Designing a minibinder against a MarR family regulator

How can a small helical protein grip a surface where a few hydrophobic side chains lie among arginines, acidic residues and exposed backbone groups? Covering the oily parts also takes water away from their polar neighbors, which then need new partners. That is the problem posed by this site on a DNA-binding transcriptional regulator of the MarR family from Actinomycetes.

Target sequence: MDDRRAATGEVAPLSPEEETAWRALGRAVVVIPRVLDADLMQSEGLSLTEYTVLMNLSEAPERSLRMSELANYVAISVSGLTRVVERLERTGLVERVRSTADGRGQLARLTPAGMKCLKRAWPVHLESVRRHVMDHLQNVDLGAFADALAAIAQAEVGPPVRRRGR

Starting minibinder, 68 residues: SDEYRRAREAYEEYVADMREHGESEEDLEEARKMMALILLRLEAGLITEDEGVEDIRAYRDWLARGRQ

Predicted complex (target, then binder):
């Protein structure tokens, strides 16, 4: 049947090559985070999201970020992020820092224990990324790959683009 | 949904109360950015309205717990 009619002949169906690539991309988007998470959990008891929070805090000025800033680095719901940060607080890897003594403003800060945990997890995560992803890209132009993925994600602009999307 | 609208309104009242208590402009801006992020994701279809309610409440609860 003709399922090209969504735009009444104005939208071409995917070619066989495009369909293959699209299906592969969809599977990779689901599988990659799961396998990276599994390796971190097995080796360090740390989820991929927890690792990502610790890593971004370690790179931030004074190792501190606001929740809105962390939300830009992780692809989970705000409620999911708050639960992750609360767990990191309970385990001593992250602490809360008030913006002012009596204010409601809060920052998350990486503790020395959190930095030590991150340093232990670093090589495990690198090896996981190499094994699950990079080893499979040896015949791929990585520059073109990165450019295409960046265009899809539209990551070069950041939060201001999101305000335009309302 | 009415539940989403009520959650959003309650959050905005929370932010207004922050202003009345002399919170810094940086803290007020942070609160606004979080709401803007949730709204952006809702409008983009990345979350449902129910998920938006959960997000608003979770962040507000996180802030409130930090004051205990």
């Amino acid at each position: 049947m003709d399922d090209r009619r969504a735009a009444t002949g104005e939208v071409a169906p995917l070619s066989p090559e495009e369909e293959t690539a699209w299906r592969a991309l969809g599977r990779a988007v689901v599988v990659i985070p799961r396998v990276l998470d599994a390796d971190l959990m097995q080796s360090e008891g740390l989820s991929l999201t927890e690792y990502t929070v610790l890593m971004n805090l370690s790179e931030a000025p004074e190792r501190s970020l606001r929740m809105s800033e962390l939300a830009n680095y992780v692809a989970i719901s705000v409620s999911g992020l708050t639960r992750v940060v609360e767990r990191l607080e309970r385990t001593g890897l992250v602490e809360r820092v008030r913006s002012t003594a009596d204010g409601r403003g809060q920052l998350a800060r990486l503790t020395p224990a959190g930095m030590k945990c991150l340093k232990r997890a670093w090589p495990v995560h690198l090896e996981s990324v190499r094994r699950h992803v990079m080893d499979h890209l040896q015949n791929v132009d990585l520059g073109a790959f990165a450019d295409a993925l960046a265009a899809i994600a539209q990551a070069e602009v950041g939060p201001p683009v999101r305000r335009r999307g309302r | 949904s009415d539940e989403y609208r009520r959650a959003r309104e309650a959050y905005e009242e929370y932010v207004a109360d922050m202003r009345e208590h002399g919170e810094s402009e940086e803290d007020l801006e942070e609160a606004r950015k979080m709401m803007a992020l949730i709204l952006l994701r809702l409008e983009a279809g990345l979350i449902t309205e129910d998920e938006g309610v959960e997000d608003i409440r979770a962040y507000r609860d996180w802030l409130a717990r930090g004051r205990q």

Every complex structure here is predicted, and every effect on binding is computed from the modelled interface rather than measured. Each candidate is made from, and compared with, the best design so far, called the reference. All replacements are in the binder.

1. Changing Arg41 to Tyr in helix 2 and Gly66 to Arg in helix 3 is predicted to be strongly deleterious. In the reference, Arg41 hydrogen-bonds to the backbone of target Ile76, while Gly66 only grazes target Arg96 and Gln106. The candidate cannot be placed reliably on the target. Losing the hydrogen bond or bringing positive charge near Arg96 could be responsible, but the two effects cannot be separated.

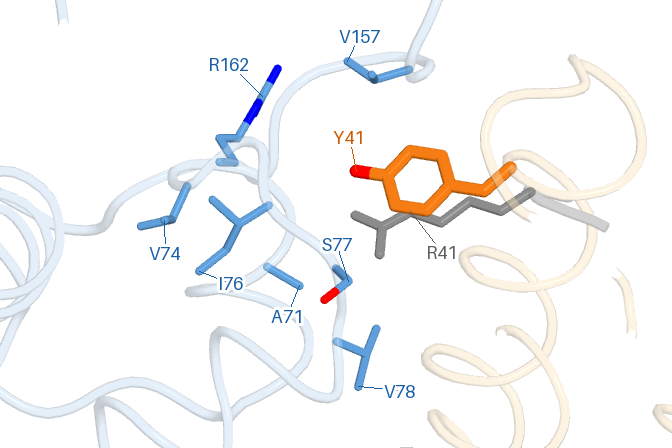
Arg41 to Tyr, with the old side chain gray, the new one orange and target residues, including Ala71, Ile76 and Val78, blue. Throughout, dashed lines are the polar contacts of just the one model drawn; the discussion ignores those that don't recur across predictions.

2. On its own, Gly66 to Asn is computed to be unfavorable. An amide side chain appears where glycine had only marginal contact with target Arg96 and Gln106. The modelled complex is too uncertain to show what the asparagine does, and the starting design remains the reference.

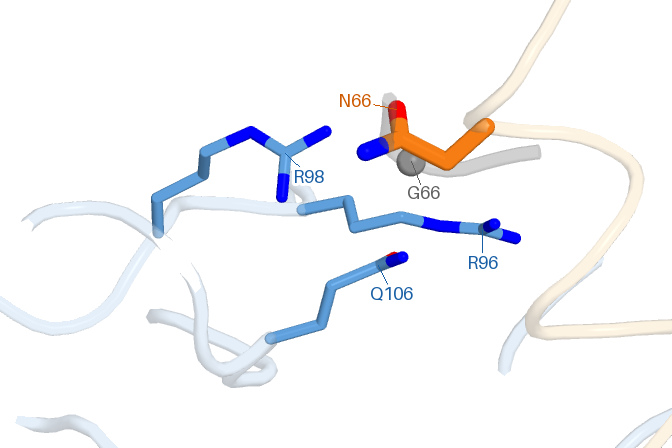
Gly66 to Asn, shown with target Arg96, Arg98 and Gln106.

3. Gly66 to Glu is predicted to be deleterious. The glutamate rests against target Arg96 and Gln106 but forms no salt bridge. Elsewhere, binder Asp27 trades its hydrogen bond to target Ser99 for one to the Gly105 backbone, binder Leu37 meets target Ala71, and binder Glu30 loses its bond to the target's Met67 backbone. Placing an acid beside an arginine does not guarantee a gain.

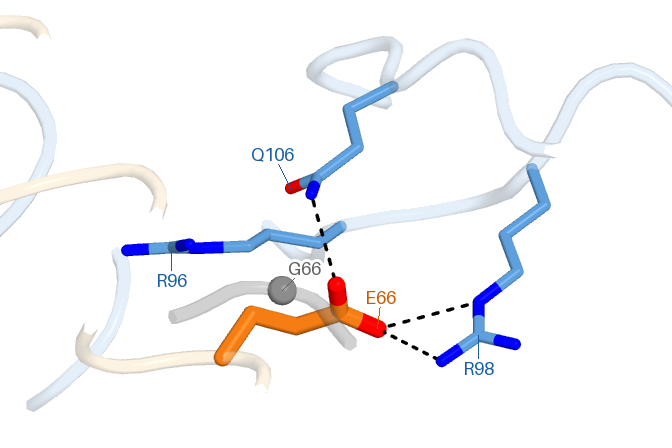
Gly66 to Glu beside target Arg96, Arg98 and Gln106.

4. Two replacements in helix 2, Asp27 to Glu and Leu40 to Ala, are together predicted to be beneficial. Asp27 pairs with target Arg66, hydrogen-bonds to Ser99 and touches Gly105, whereas the longer glutamate forms a salt bridge with target Arg104. Binder Gly22, Ser24 and Glu26 gain hydrogen bonds to target Arg104, Asp102 and Ser99 respectively, though binder Glu23 and Glu30 give up some contacts. Position 40 has no lasting target contact in either form. A better fit along the target's loop is plausible, but neither replacement can take the credit alone. Both are carried forward.

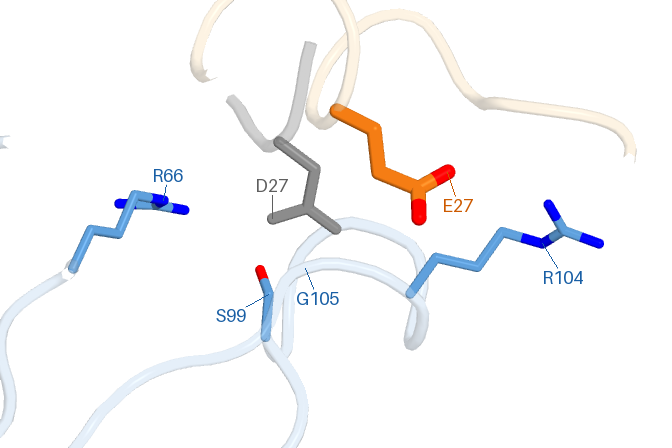
Asp27 to Glu, with target Arg66, Ser99, Arg104 and Gly105.

5. The charge reversal Glu27 to Arg is computed to be strongly unfavorable. The salt bridge with target Arg104 disappears, and the arginine merely brushes Arg104, Gly105 and Gln106. Hydrogen bonds from binder Glu26 to target Ser99 and from binder Leu63 to target Gln106 also go. Repulsion is a likely cause, since the target already has Arg66 and Arg104 in this region.

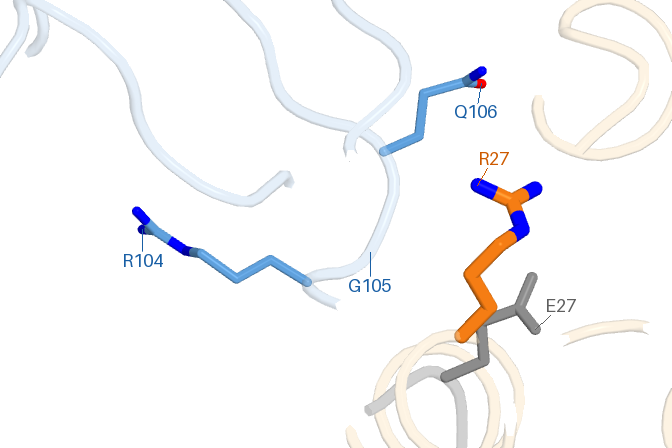
Glu27 to Arg near target Arg104, Gly105 and Gln106.

6. In helix 3, Arg65 to Pro is predicted to be highly deleterious. Arginine forms a salt bridge with target Glu86, despite lying near the like charge of Arg96, while proline keeps no steady hold on the target. Distant contacts suffer too, including those of binder Gly22 and Glu27 with target Arg104. Because proline lacks the backbone NH that a helix uses for hydrogen bonding, distortion may add to the cost of the missing ion pair.

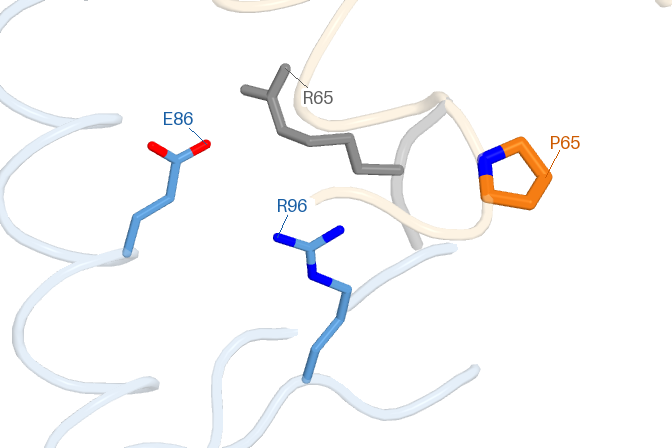
Arg65 to Pro, with target Glu86 and Arg96.

7. Tyr59 to Phe, also in helix 3, is computed to be favorable. Either ring lies against target Met67, and removing the hydroxyl may give that nonpolar side chain a better-matched neighbor. Binder Glu30 regains its hydrogen bond to the target's Met67 backbone and its packing against Ser68, while binder Glu27 loses its salt bridge with target Arg104. This candidate becomes the reference.

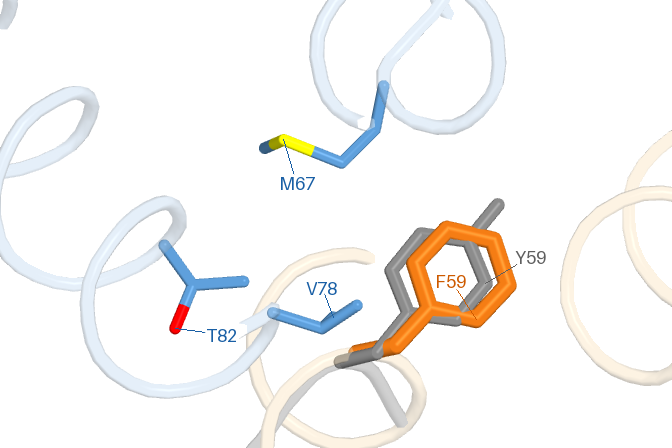
Tyr59 to Phe among target Met67, Val78 and Thr82.

8. Combining Glu26 to Gln in helix 2 with Ala58 to Pro in helix 3 is predicted to be strongly deleterious. In the reference, Glu26 forms a salt bridge with target Arg66, and Ala58 sits against target Ser79. No dependable arrangement emerges for the candidate, so its contacts are unknown. A proline within a helix is a natural suspect, although this pair does not isolate its effect.

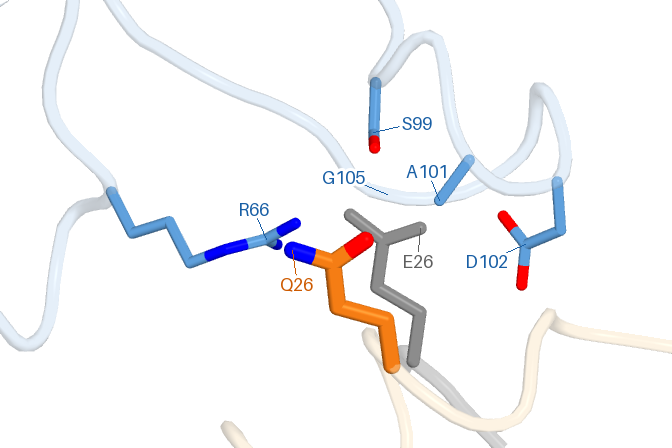
Glu26 to Gln, with the candidate laid onto the reference's pose near target Arg66, Ser99 and Asp102.

9. Adding a methyl group through Gly66 to Ala is computed to be strongly unfavorable. Alanine touches target Gln106, and binder Glu27 and Leu46 gain contacts with target Gly105 and Glu156 respectively, so the contacts do not explain the result. Asn, Glu and Ala all fare worse than glycine despite differing in size and charge. One inference is that the end of helix 3 needs a backbone shape or close approach that glycine best allows.

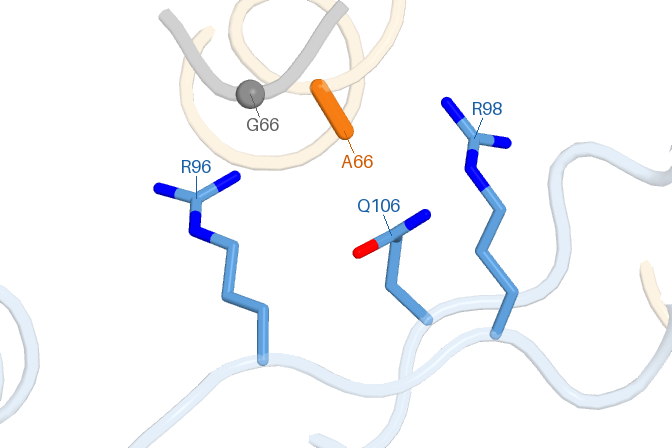
Gly66 to Ala, with target Arg96, Arg98 and Gln106.

10. Glu26 to Leu is predicted to be neutral. Glutamate pairs with target Arg66 but also lies close to the negative charge of target Asp102, whereas leucine hardly reaches either. Removing an attraction and a repulsion together may leave the balance unchanged. The reference keeps Glu26, though its salt bridge appears dispensable.

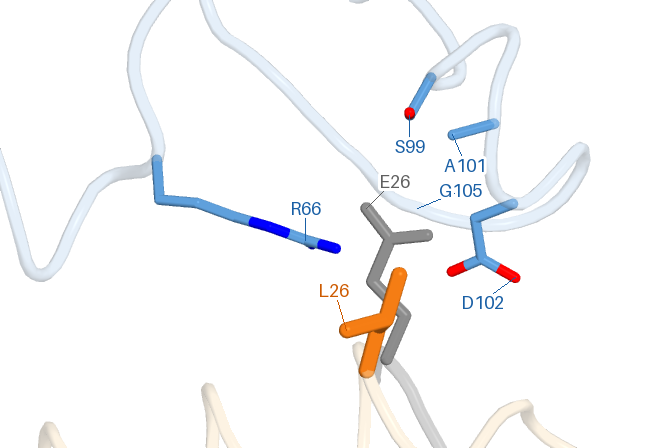
Glu26 to Leu, shown with target Arg66, Ser99 and Asp102.

11. The helix 3 replacement Asp55 to Ser is computed to be unfavorable. Aspartate hydrogen-bonds to the backbone of target Val78 and Ser79 and to the Ser79 side chain. Serine still touches Val78 but, of those bonds, keeps only the one to the Ser79 backbone. A branched, charged carboxylate probably satisfies this cluster of donors better than a short hydroxyl can, and new packing between binder Ala58 and target Thr82 does not make up the difference.

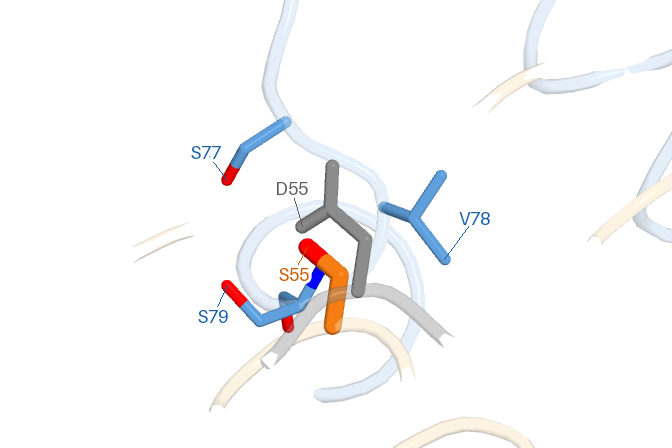
Asp55 to Ser beside target Ser77, Val78 and Ser79.

12. In helix 1, Tyr14 to Leu is predicted to be beneficial. Neither residue makes persistent contact with the target, but a backbone hydrogen bond appears between binder Gly66 and target Arg98. The effect is presumably indirect, perhaps through the way the binder's helices settle against one another. Leu14 joins the reference.

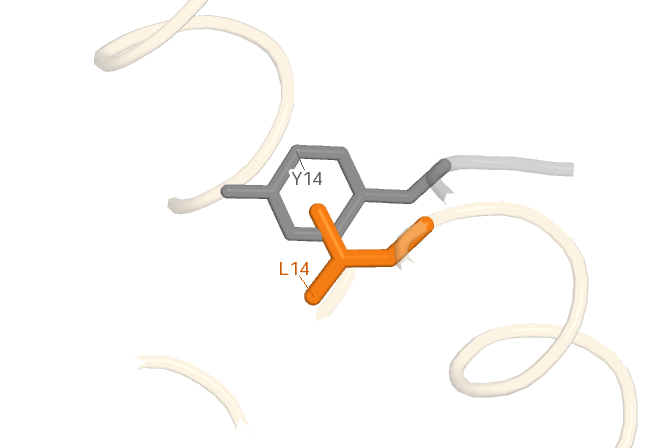
Tyr14 to Leu, with no target residue close enough to be drawn.

13. Trp62 to Phe, in helix 3, is computed to be neutral. Both rings contact target Met67, Thr82, Glu86 and Arg96, and a backbone hydrogen bond with Arg96 persists. Phenylalanine touches target Val85 in place of Gln106, while the bonds from binder Ser24 to target Asp102 and binder Gly66 to target Arg98 are lost. A smaller aromatic ring seems sufficient for this patch, but without a gain Trp62 stays.

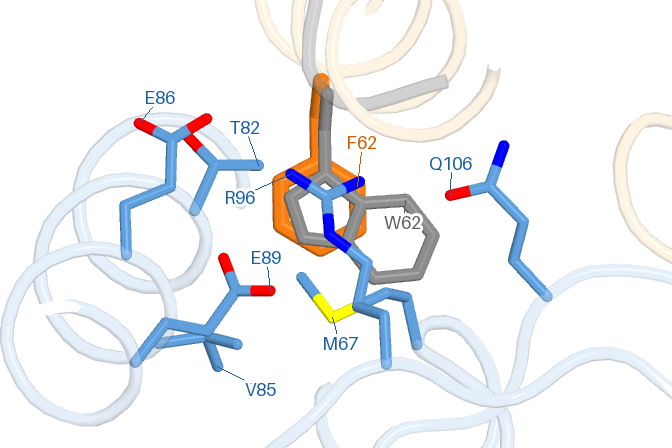
Trp62 to Phe among target Met67, Thr82, Val85, Glu86, Arg96 and Gln106.

14. A candidate carrying Glu26 to Asp and Met34 to Asp, both in helix 2, is predicted to be severely deleterious. In the reference, Glu26 engages target Arg66 and Ser99, and Met34 lies across target Met67, Ser68 and Val78. The candidate's position on the target is unresolved. Putting a short, charged side chain against a largely hydrophobic patch could be costly, but the shortened acid at position 26 may also contribute.

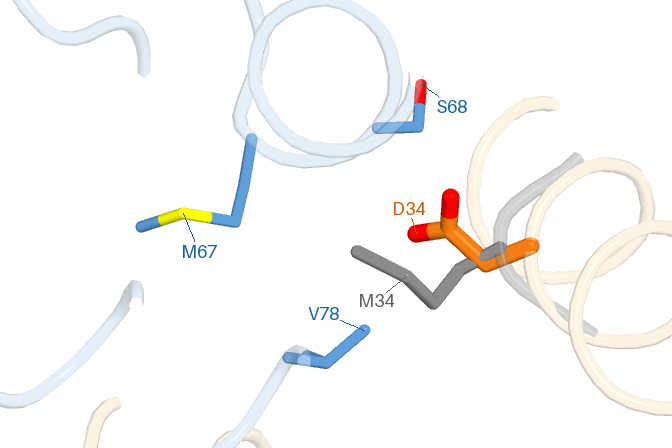
Met34 to Asp, with the candidate superimposed on the reference's pose beside target Met67, Ser68 and Val78.

15. Glu54 to Asn, in helix 3, is predicted to be neutral. Glutamate simply leans on target Ser79, whereas asparagine hydrogen-bonds to it. A new hydrogen bond often just replaces one to water, which may be why there is no net gain. The reference is unchanged.

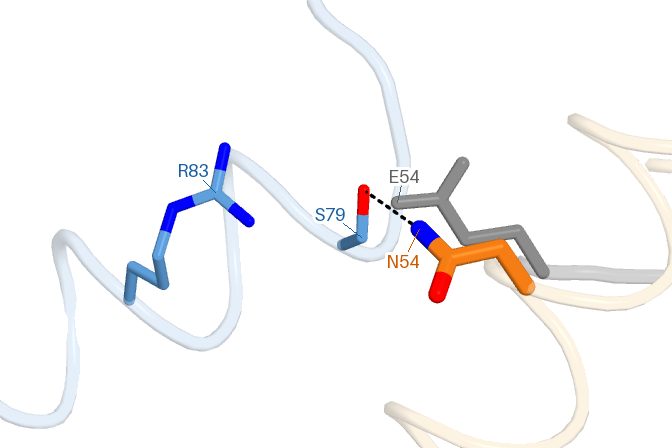
Glu54 to Asn, with target Ser79 and Arg83.

16. Changing Glu54 to Asp is computed to make little difference. The shorter acid keeps the charge and exchanges packing against target Ser79 for a backbone hydrogen bond with it. Since Glu, Asn and Asp perform alike, neither length nor charge seems decisive among these polar residues. Glu54 is retained.

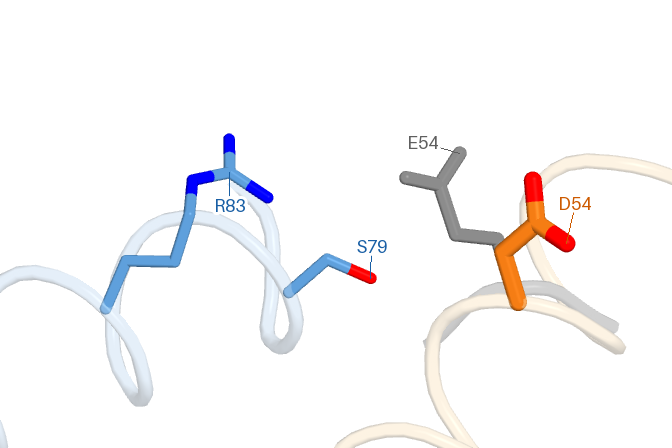
Glu54 to Asp near target Ser79 and Arg83.

17. Glu27 to Gln is predicted to be neutral. In the current reference, the glutamate pairs with target Arg66, touches Gly105 and hydrogen-bonds to the Gln106 backbone. Glutamine instead bonds to the backbone of target Arg104 and rests against Arg104 and Gly105. Binder Ser24 shifts from target Asp102 to Arg104, and binder Met34 reaches target Ala71. Read alongside the arginine result, this suggests that avoiding a bulky positive side chain matters more here than supplying a negative one. Glu27 remains.

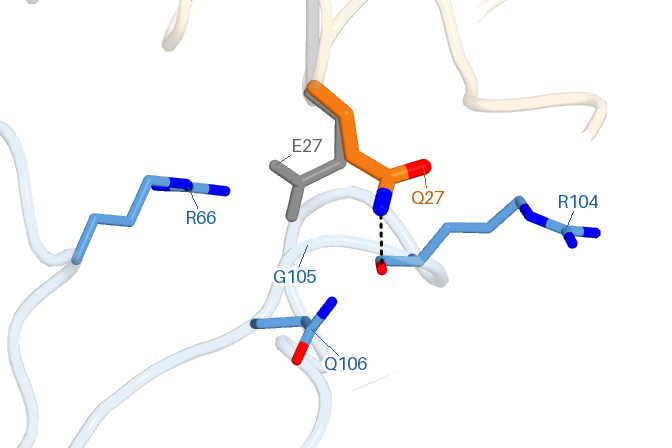
Glu27 to Gln, with target Arg66, Arg104, Gly105 and Gln106.

The best design overall is candidate 12, which carries Tyr14 to Leu, Asp27 to Glu, Leu40 to Ala and Tyr59 to Phe. It is computed to be far more favorable than the starting design, and its interface is predicted with confidence.

Final sequence: SDEYRRAREAYEELVADMREHGESEEELEEARKMMALILARLEAGLITEDEGVEDIRAFRDWLARGRQ

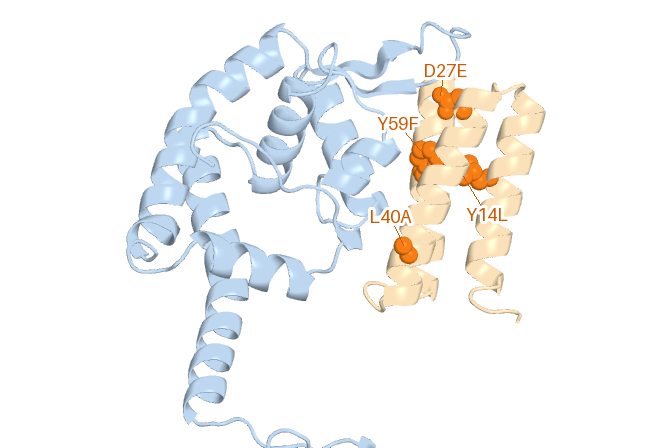
The whole final complex, with the target pale blue, the binder pale orange and the side chains that differ from the start as orange spheres.

For this target, the predictions favor a hydrophobic center bordered by well-placed polar groups, mostly on the binder's second and third helices. Binder Met34, Ile38, Phe59 and Trp62 cover the target surface around Met67, Val78 and Thr82. Phenylalanine is preferred to tyrosine at 59, and either tryptophan or phenylalanine serves at 62. A nonpolar side chain at 34 looks prudent, although that position is changed only in a pair.

Around this center, the models favor aspartate over serine at binder position 55, facing the backbone of target Val78 and Ser79. They also retain binder Arg41 against the backbone of target Ala71 and Ile76, and binder Arg65 opposite target Glu86, though neither arginine is tested with a conservative replacement. On the binder, position 27 suits glutamate or glutamine, positions 26 and 54 tolerate the single replacements tried, and leucine is preferred to tyrosine at 14, away from the interface. The predictions argue against arginine at 27, proline in helix 3 and replacing Gly66, even when a new side chain there adds contact with the target.